# A minibinder against a VapC family ribonuclease

The binder covers a mostly helical surface where leucines and alanines lie among polar and charged residues, with loops contributing a threonine, a valine and a tryptophan. This surface belongs to the target, a VapC toxin family PIN domain ribonuclease from Burkholderiales.

Target sequence: MTALPAFVIDTNWLLDLWVFDDPHAQPVRAALESGQLRWLATPAMRDEFLRVLGYPAVAKRLQALARTPLAVLAEFESRVEWAPVAPRAPVRCADPDDQCFIDLALQQRATLLSKDKAVLACRKRLQALGIAVQPHWP

Starting 64-residue binder: SPKSPEEELIEVFIELAEKAREEGFTRAEKRAFLEELADLLERGGARPEEAREFYRRFLERRSR

Backbone model:
């Protein structure tokens, strides 16, 4: 019996999942719904996601879908596994807003789902520490 | 400035989600509770007090 895989998912990837309905996000959506992966996040990451949902371009998309920030938050809260804030990793991301995802993935030995250039620039250093960075679900 | 109605609903949702976590809801209980709560707040038009009453009743069902 193997443990379920643990993932840390950055904010932009979550937007693809629940706001922009990106087809590449469908396997992750299905896995979260069926309980086939462990999605780890901190409350601060939830707070960032809520702030991003209020950005004009994102809010406009939600209105076009007749979807509210509360409905999206409910998806978040019902599927997330809460983790404590991780200490700063020795791998530094050029975008300080993304550092927390790297920190958590390293501390928790989780795979990091991200398509962000700054995070992908850290990929080789993270792989050397045993942490996979993936733009898509395997 | 005063909170928007949307901000107020988000705050009570988070409040009750945290209470459910502290209570030790299983994954299935958490999902059922939060999905029902979100529907109550959005489609049901429930006020924060009604959401808190829903939580109390959900706890009663949980404990039989």

All structures and binding effects here are computed, and only experiments could confirm them. Every mutation is made in the template, the best binder so far.

## Contacts along helices 1 and 2

Could p.Leu9Val with p.Leu41Ser cost the binder some of its grip?

Prediction: Yes, the grip loosens greatly. Leu41, on binder helix 2, rests against target Leu70, which the small, polar serine only grazes. On helix 1, Leu9 has no lasting target contact, and valine scarcely reaches Leu70. Lost hydrophobic packing may be responsible, though neither mutation is isolated.

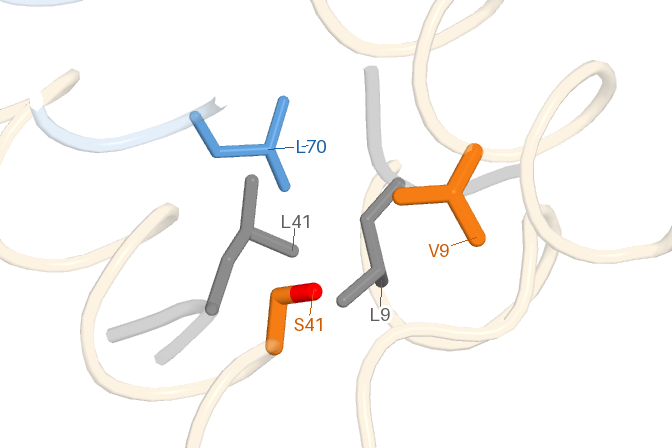
Mutations p.Leu9Val and p.Leu41Ser near target Leu70, with old side chains gray, new ones orange and target residues blue. In every panel, a dashed line is a polar contact in that particular model; some don't hold up in repeat predictions, and the text doesn't count them.

Would the p.Glu6Val, p.Arg31Asn mutant bind better or worse than the template?

Prediction: Far worse. Binder Val6 loses the glutamate's contact with target Pro69. Binder Arg31 hydrogen-bonds to the backbone of target Leu32 and Glu33, whereas the shorter asparagine merely brushes Ser78. Either loss could matter.

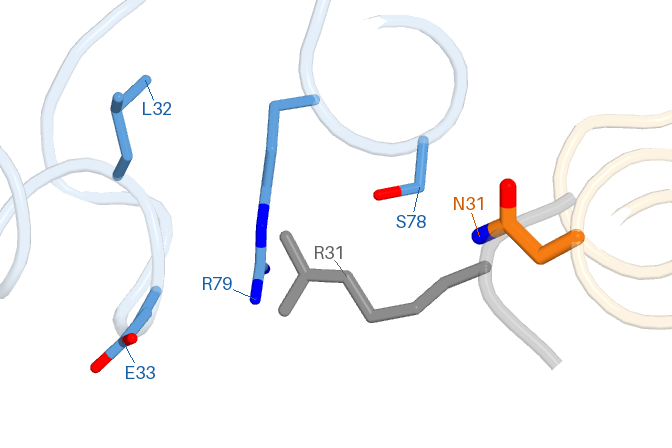
Mutation p.Arg31Asn near target Leu32, Glu33, Ser78 and Arg79.

Might the p.Lys30Arg, p.Arg31Lys mutant bind more poorly?

Prediction: No; it should bind better, and it becomes the template. Binder position 30 trades hydrogen bonds to the backbone of target Glu77 and Val80 for one to that of Ser78, while binder Arg21 takes over the vacated partners. Lys31 gives up the bonds to target Leu32 and Glu33 and stays near Arg79. The rearranged bonding may explain the gain, but neither mutation can be credited alone.

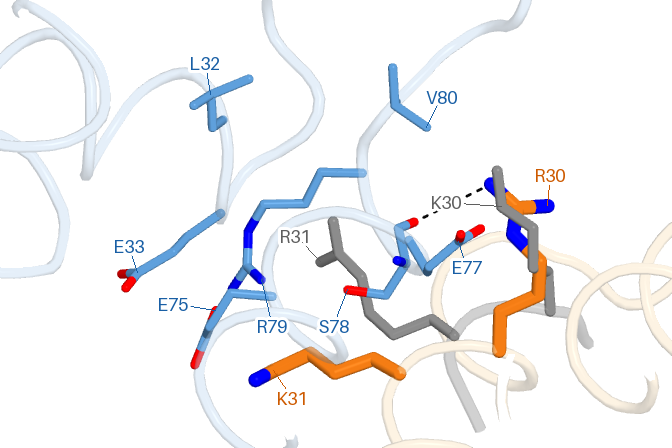
Mutations p.Lys30Arg and p.Arg31Lys near target Leu32, Glu33, Glu77, Ser78, Arg79 and Val80.

What do p.Leu34Asn and p.Ala38Met together do to binding?

Prediction: They impair it. On helix 2, Leu34 lies against target Ala74, Glu77 and Ser78; asparagine offers just a hydrogen bond to Ser78. Met38 extends the alanine's contact with target Leu70 to Ala71 and Ala74, yet binder Arg21 loses its backbone bonds.

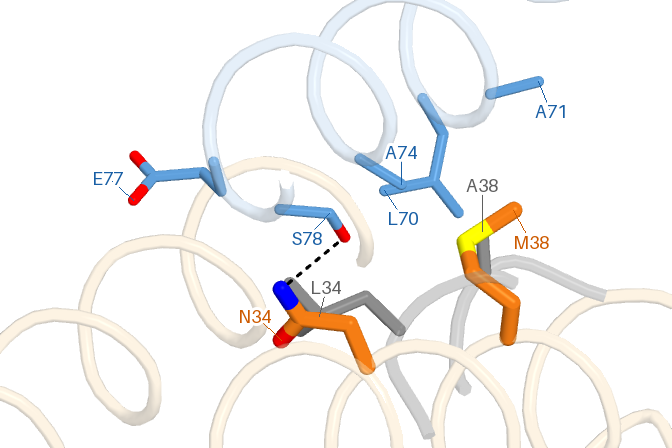
Mutations p.Leu34Asn and p.Ala38Met near target Leu70, Ala71, Ala74, Glu77 and Ser78.

Does p.Leu9Asp affect how the binder holds the target?

Prediction: It seems to: binding weakens sharply. Leucine makes no stable target contact and aspartate hardly touches target Leu70, so direct contacts explain little. A charged residue with low helix propensity may unsettle the binder itself.

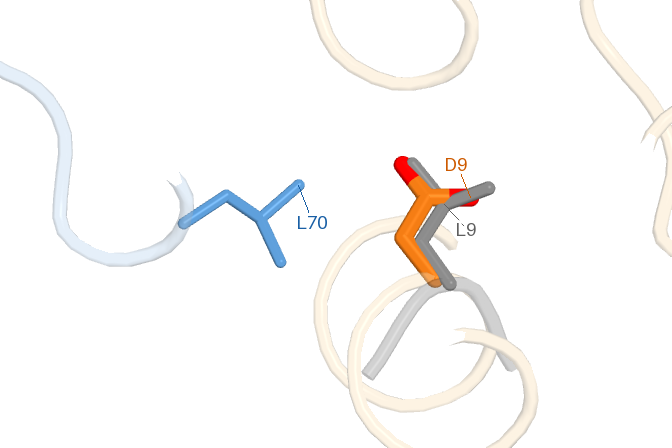
Mutation p.Leu9Asp near target Leu70.

## Around target Leu70

Does p.Glu42Phe bring about stronger binding than the template's?

Prediction: No, binding weakens drastically. Glu42, on helix 2, hydrogen-bonds to target Thr68 and the backbone of Leu70. A phenyl ring cannot replace those bonds, which may be why this mutant cannot be placed reliably on the target.

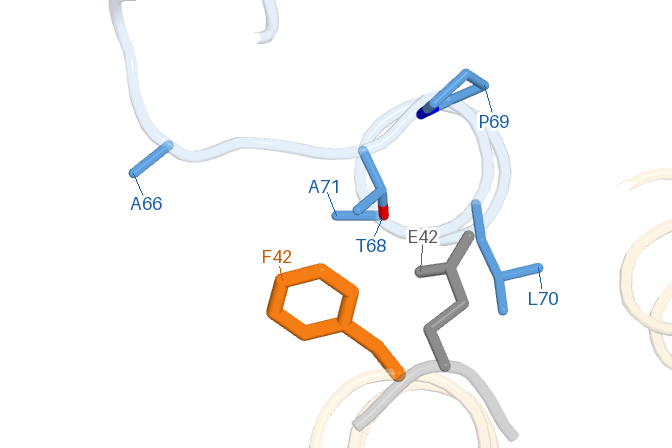
Mutation p.Glu42Phe near target Thr68, Pro69 and Leu70.

Could p.Phe13Arg loosen the binder's grip?

Prediction: Yes, severely. Phe13, on helix 1, covers target Leu70, Leu73 and Ala74. With arginine the binder sits differently, and the new side chain forms a salt bridge with target Asp16 and touches Phe20. A charge probably suits the original nonpolar patch poorly.

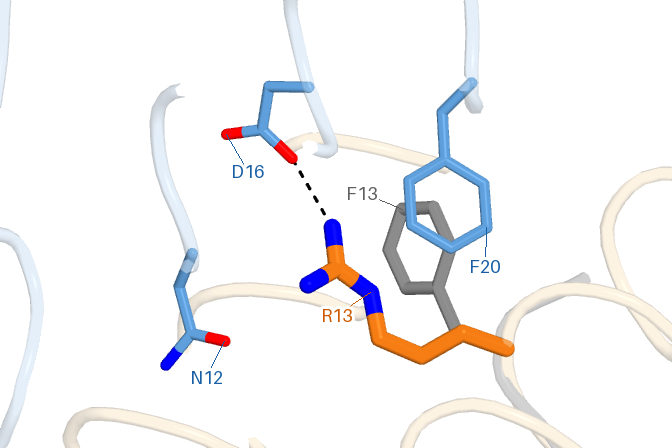
Mutation p.Phe13Arg near target Asn12, Asp16 and Phe20, with the old binder laid onto the new pose.

Would the p.Glu35Tyr, p.Ala38Leu mutant bind better or worse?

Prediction: Worse than the template. On helix 2, tyrosine replaces a like-charge approach to target Glu75 with a hydrogen bond and touches Ala74, while Leu38 reaches target Ala71 as well as Leu70. However, binder Arg21 and Arg30 lose their bonds to the target backbone, perhaps outweighing these local gains.

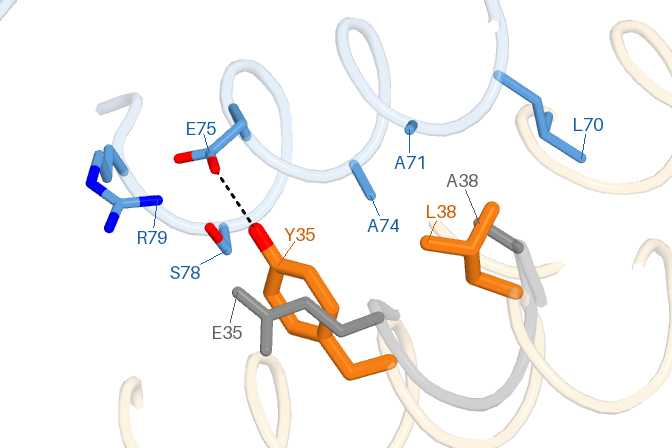
Mutations p.Glu35Tyr and p.Ala38Leu near target Leu70, Ala71, Ala74 and Glu75.

Might p.Ala38Met alone be expected to give poorer binding?

Prediction: Yes, much poorer. Methionine again adds target Ala71 and Ala74 to the Leu70 contact, and binder Arg21 again loses its backbone bonds. Extra bulk here may change how the helices sit. The earlier double mutant fares less badly, so its loss cannot be pinned on Asn34.

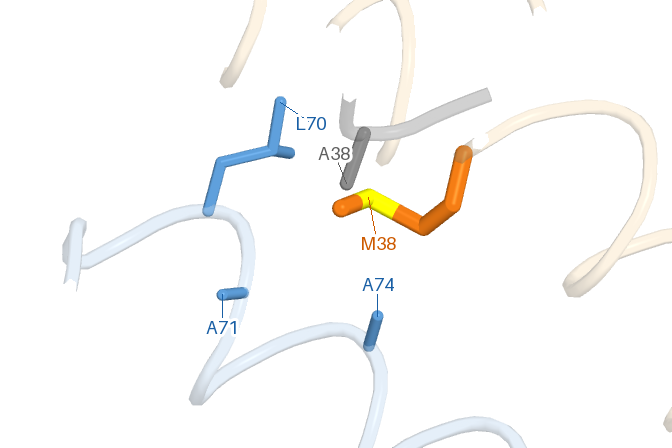
Mutation p.Ala38Met near target Leu70, Ala71 and Ala74.

## The nonpolar patch and its polar borders

What does p.Leu9Tyr combined with p.Lys31Arg do to binding?

Prediction: It impairs binding heavily. Unlike leucine, Tyr9 skims target Leu70. Arg31, like lysine, sits near positively charged target Arg79, and it does not recover its original backbone bonds. Binder Arg21 loses its hold on target Glu77 and Val80; either mutation could be responsible.

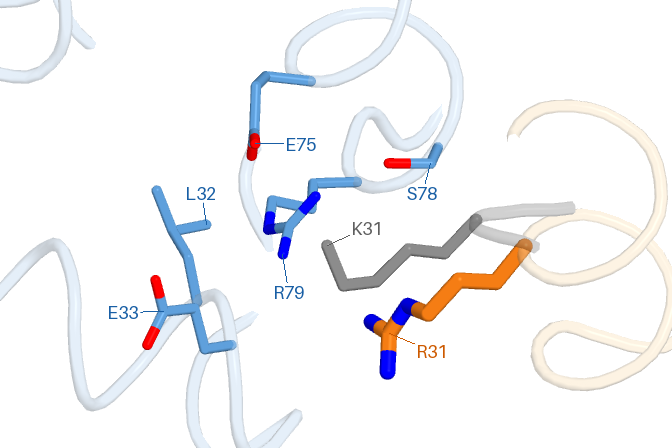
Mutation p.Lys31Arg near target Leu32, Glu33 and Arg79.

Does p.Phe13Glu make a difference to binding?

Prediction: It seems to: binding becomes far weaker. The ring's coverage of target Leu70, Leu73 and Ala74 gives way to a different pose, with glutamate touching target Leu50 and Leu70, pairing with Arg46 and approaching like-charged Glu77. A salt bridge apparently cannot substitute for the ring.

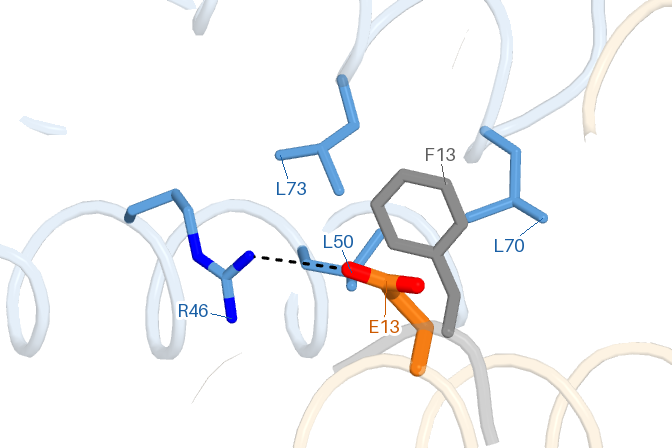
Mutation p.Phe13Glu near target Arg46, Leu50, Leu70 and Leu73, with the old binder laid onto the new pose.

Does p.Arg21Leu strengthen binding relative to the template?

Prediction: No, binding weakens. From helix 1, Arg21 leans on target Trp82 and hydrogen-bonds to the backbone of Glu77 and Val80. Leucine's side chain donates no hydrogen bonds and scarcely reaches Trp82, suggesting that arginine's length and polar tip are useful here.

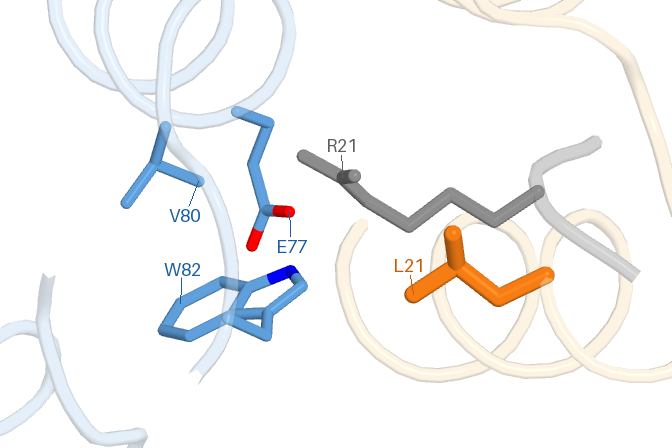
Mutation p.Arg21Leu near target Glu77, Val80 and Trp82.

Could p.Phe13Tyr with p.Arg27His cost the binder some grip?

Prediction: Yes, a great deal. Tyrosine keeps phenylalanine's contacts and adds target Glu77. On helix 2, Arg27 lightly touches target Leu32, Gly35, Ser78 and Arg79, while histidine brushes only Ser78. Binder Arg21 loses its backbone bonds, but the effects of the hydroxyl and the histidine cannot be separated.

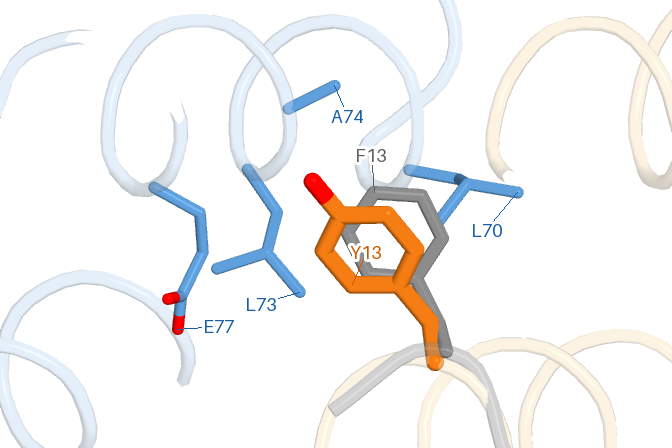
Mutation p.Phe13Tyr near target Leu70, Leu73, Ala74 and Glu77.

Would the p.Glu42Asp mutant bind better or worse than the template?

Prediction: Better, so it becomes the new template. Aspartate keeps the hydrogen bond to target Thr68 but gives up glutamate's contacts with Leu70, and binder Ile14 regains contact with target Leu73. The shorter acid may let the helices settle more comfortably.

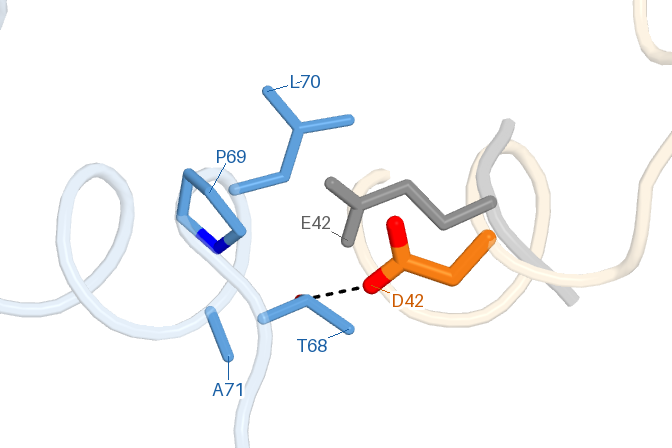
Mutation p.Glu42Asp near target Thr68, Pro69 and Leu70.

Might the p.Phe13Leu mutant bind more poorly?

Prediction: Yes, far poorer binding is expected. Leucine keeps target Leu70 and Leu73 but exchanges Ala74 for Pro69. The binder shifts, and its Ile14 and Ala17 lose contacts. Hydrophobicity alone seems insufficient; the ring's size and shape probably matter too.

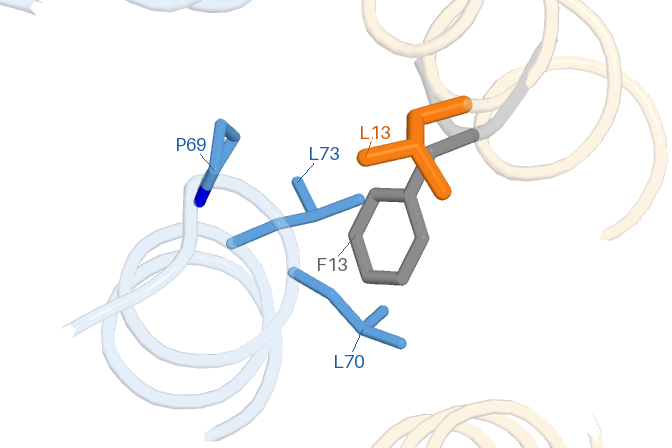
Mutation p.Phe13Leu near target Pro69, Leu70 and Leu73, with the old binder laid onto the new pose.

What do p.Glu35Ala and p.Gly44Pro do to binding?

Prediction: They leave it about unchanged, and the template stays. Alanine removes the negative charge near target Glu75 and only grazes Ala74, suggesting that this repulsion costs little. In the binder's loop, neither glycine nor proline at position 44 steadily contacts the target.

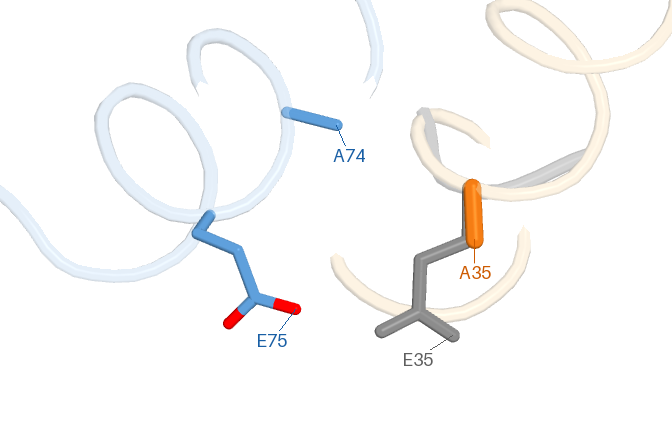
Mutation p.Glu35Ala near target Ala74 and Glu75.

## The whole interface

The best design carries p.Lys30Arg, p.Arg31Lys and p.Glu42Asp. It is predicted to bind far better than the starting binder, with a confidently modelled interface.

Final sequence: SPKSPEEELIEVFIELAEKAREEGFTRAERKAFLEELADLLDRGGARPEEAREFYRRFLERRSR

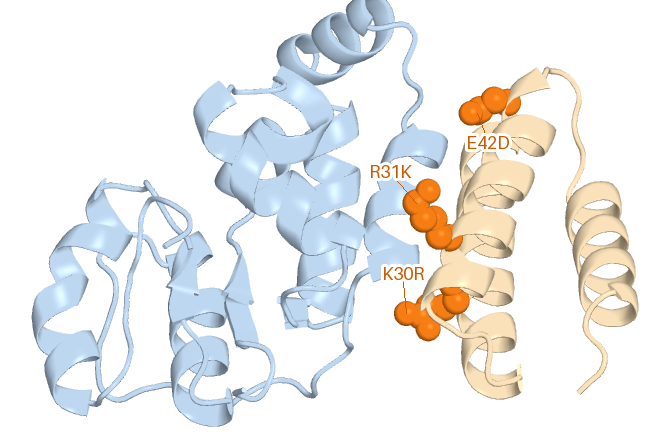
The final complex, with the target pale blue, the binder pale orange and side chains that differ from the start as orange spheres.

The predictions favor a nonpolar core bordered by hydrogen bonds. At the core, binder Phe13 covers target Leu70, Leu73 and Ala74, and a small alanine suits binder position 38. Binder Leu34 and Leu41 add packing, though neither is tested alone. At the borders, the favored binder residues are Arg21 for the backbone of target Glu77 and Val80, the Arg30 and Lys31 pair beside target Ser78 and Arg79, and a short acid, Asp42, for target Thr68.

The predictions argue against charge or leucine at binder position 13, bulk at 38, phenylalanine at 42 and aspartate at 9. They also advise caution with any new contact that costs Arg21 its bonds to the target backbone.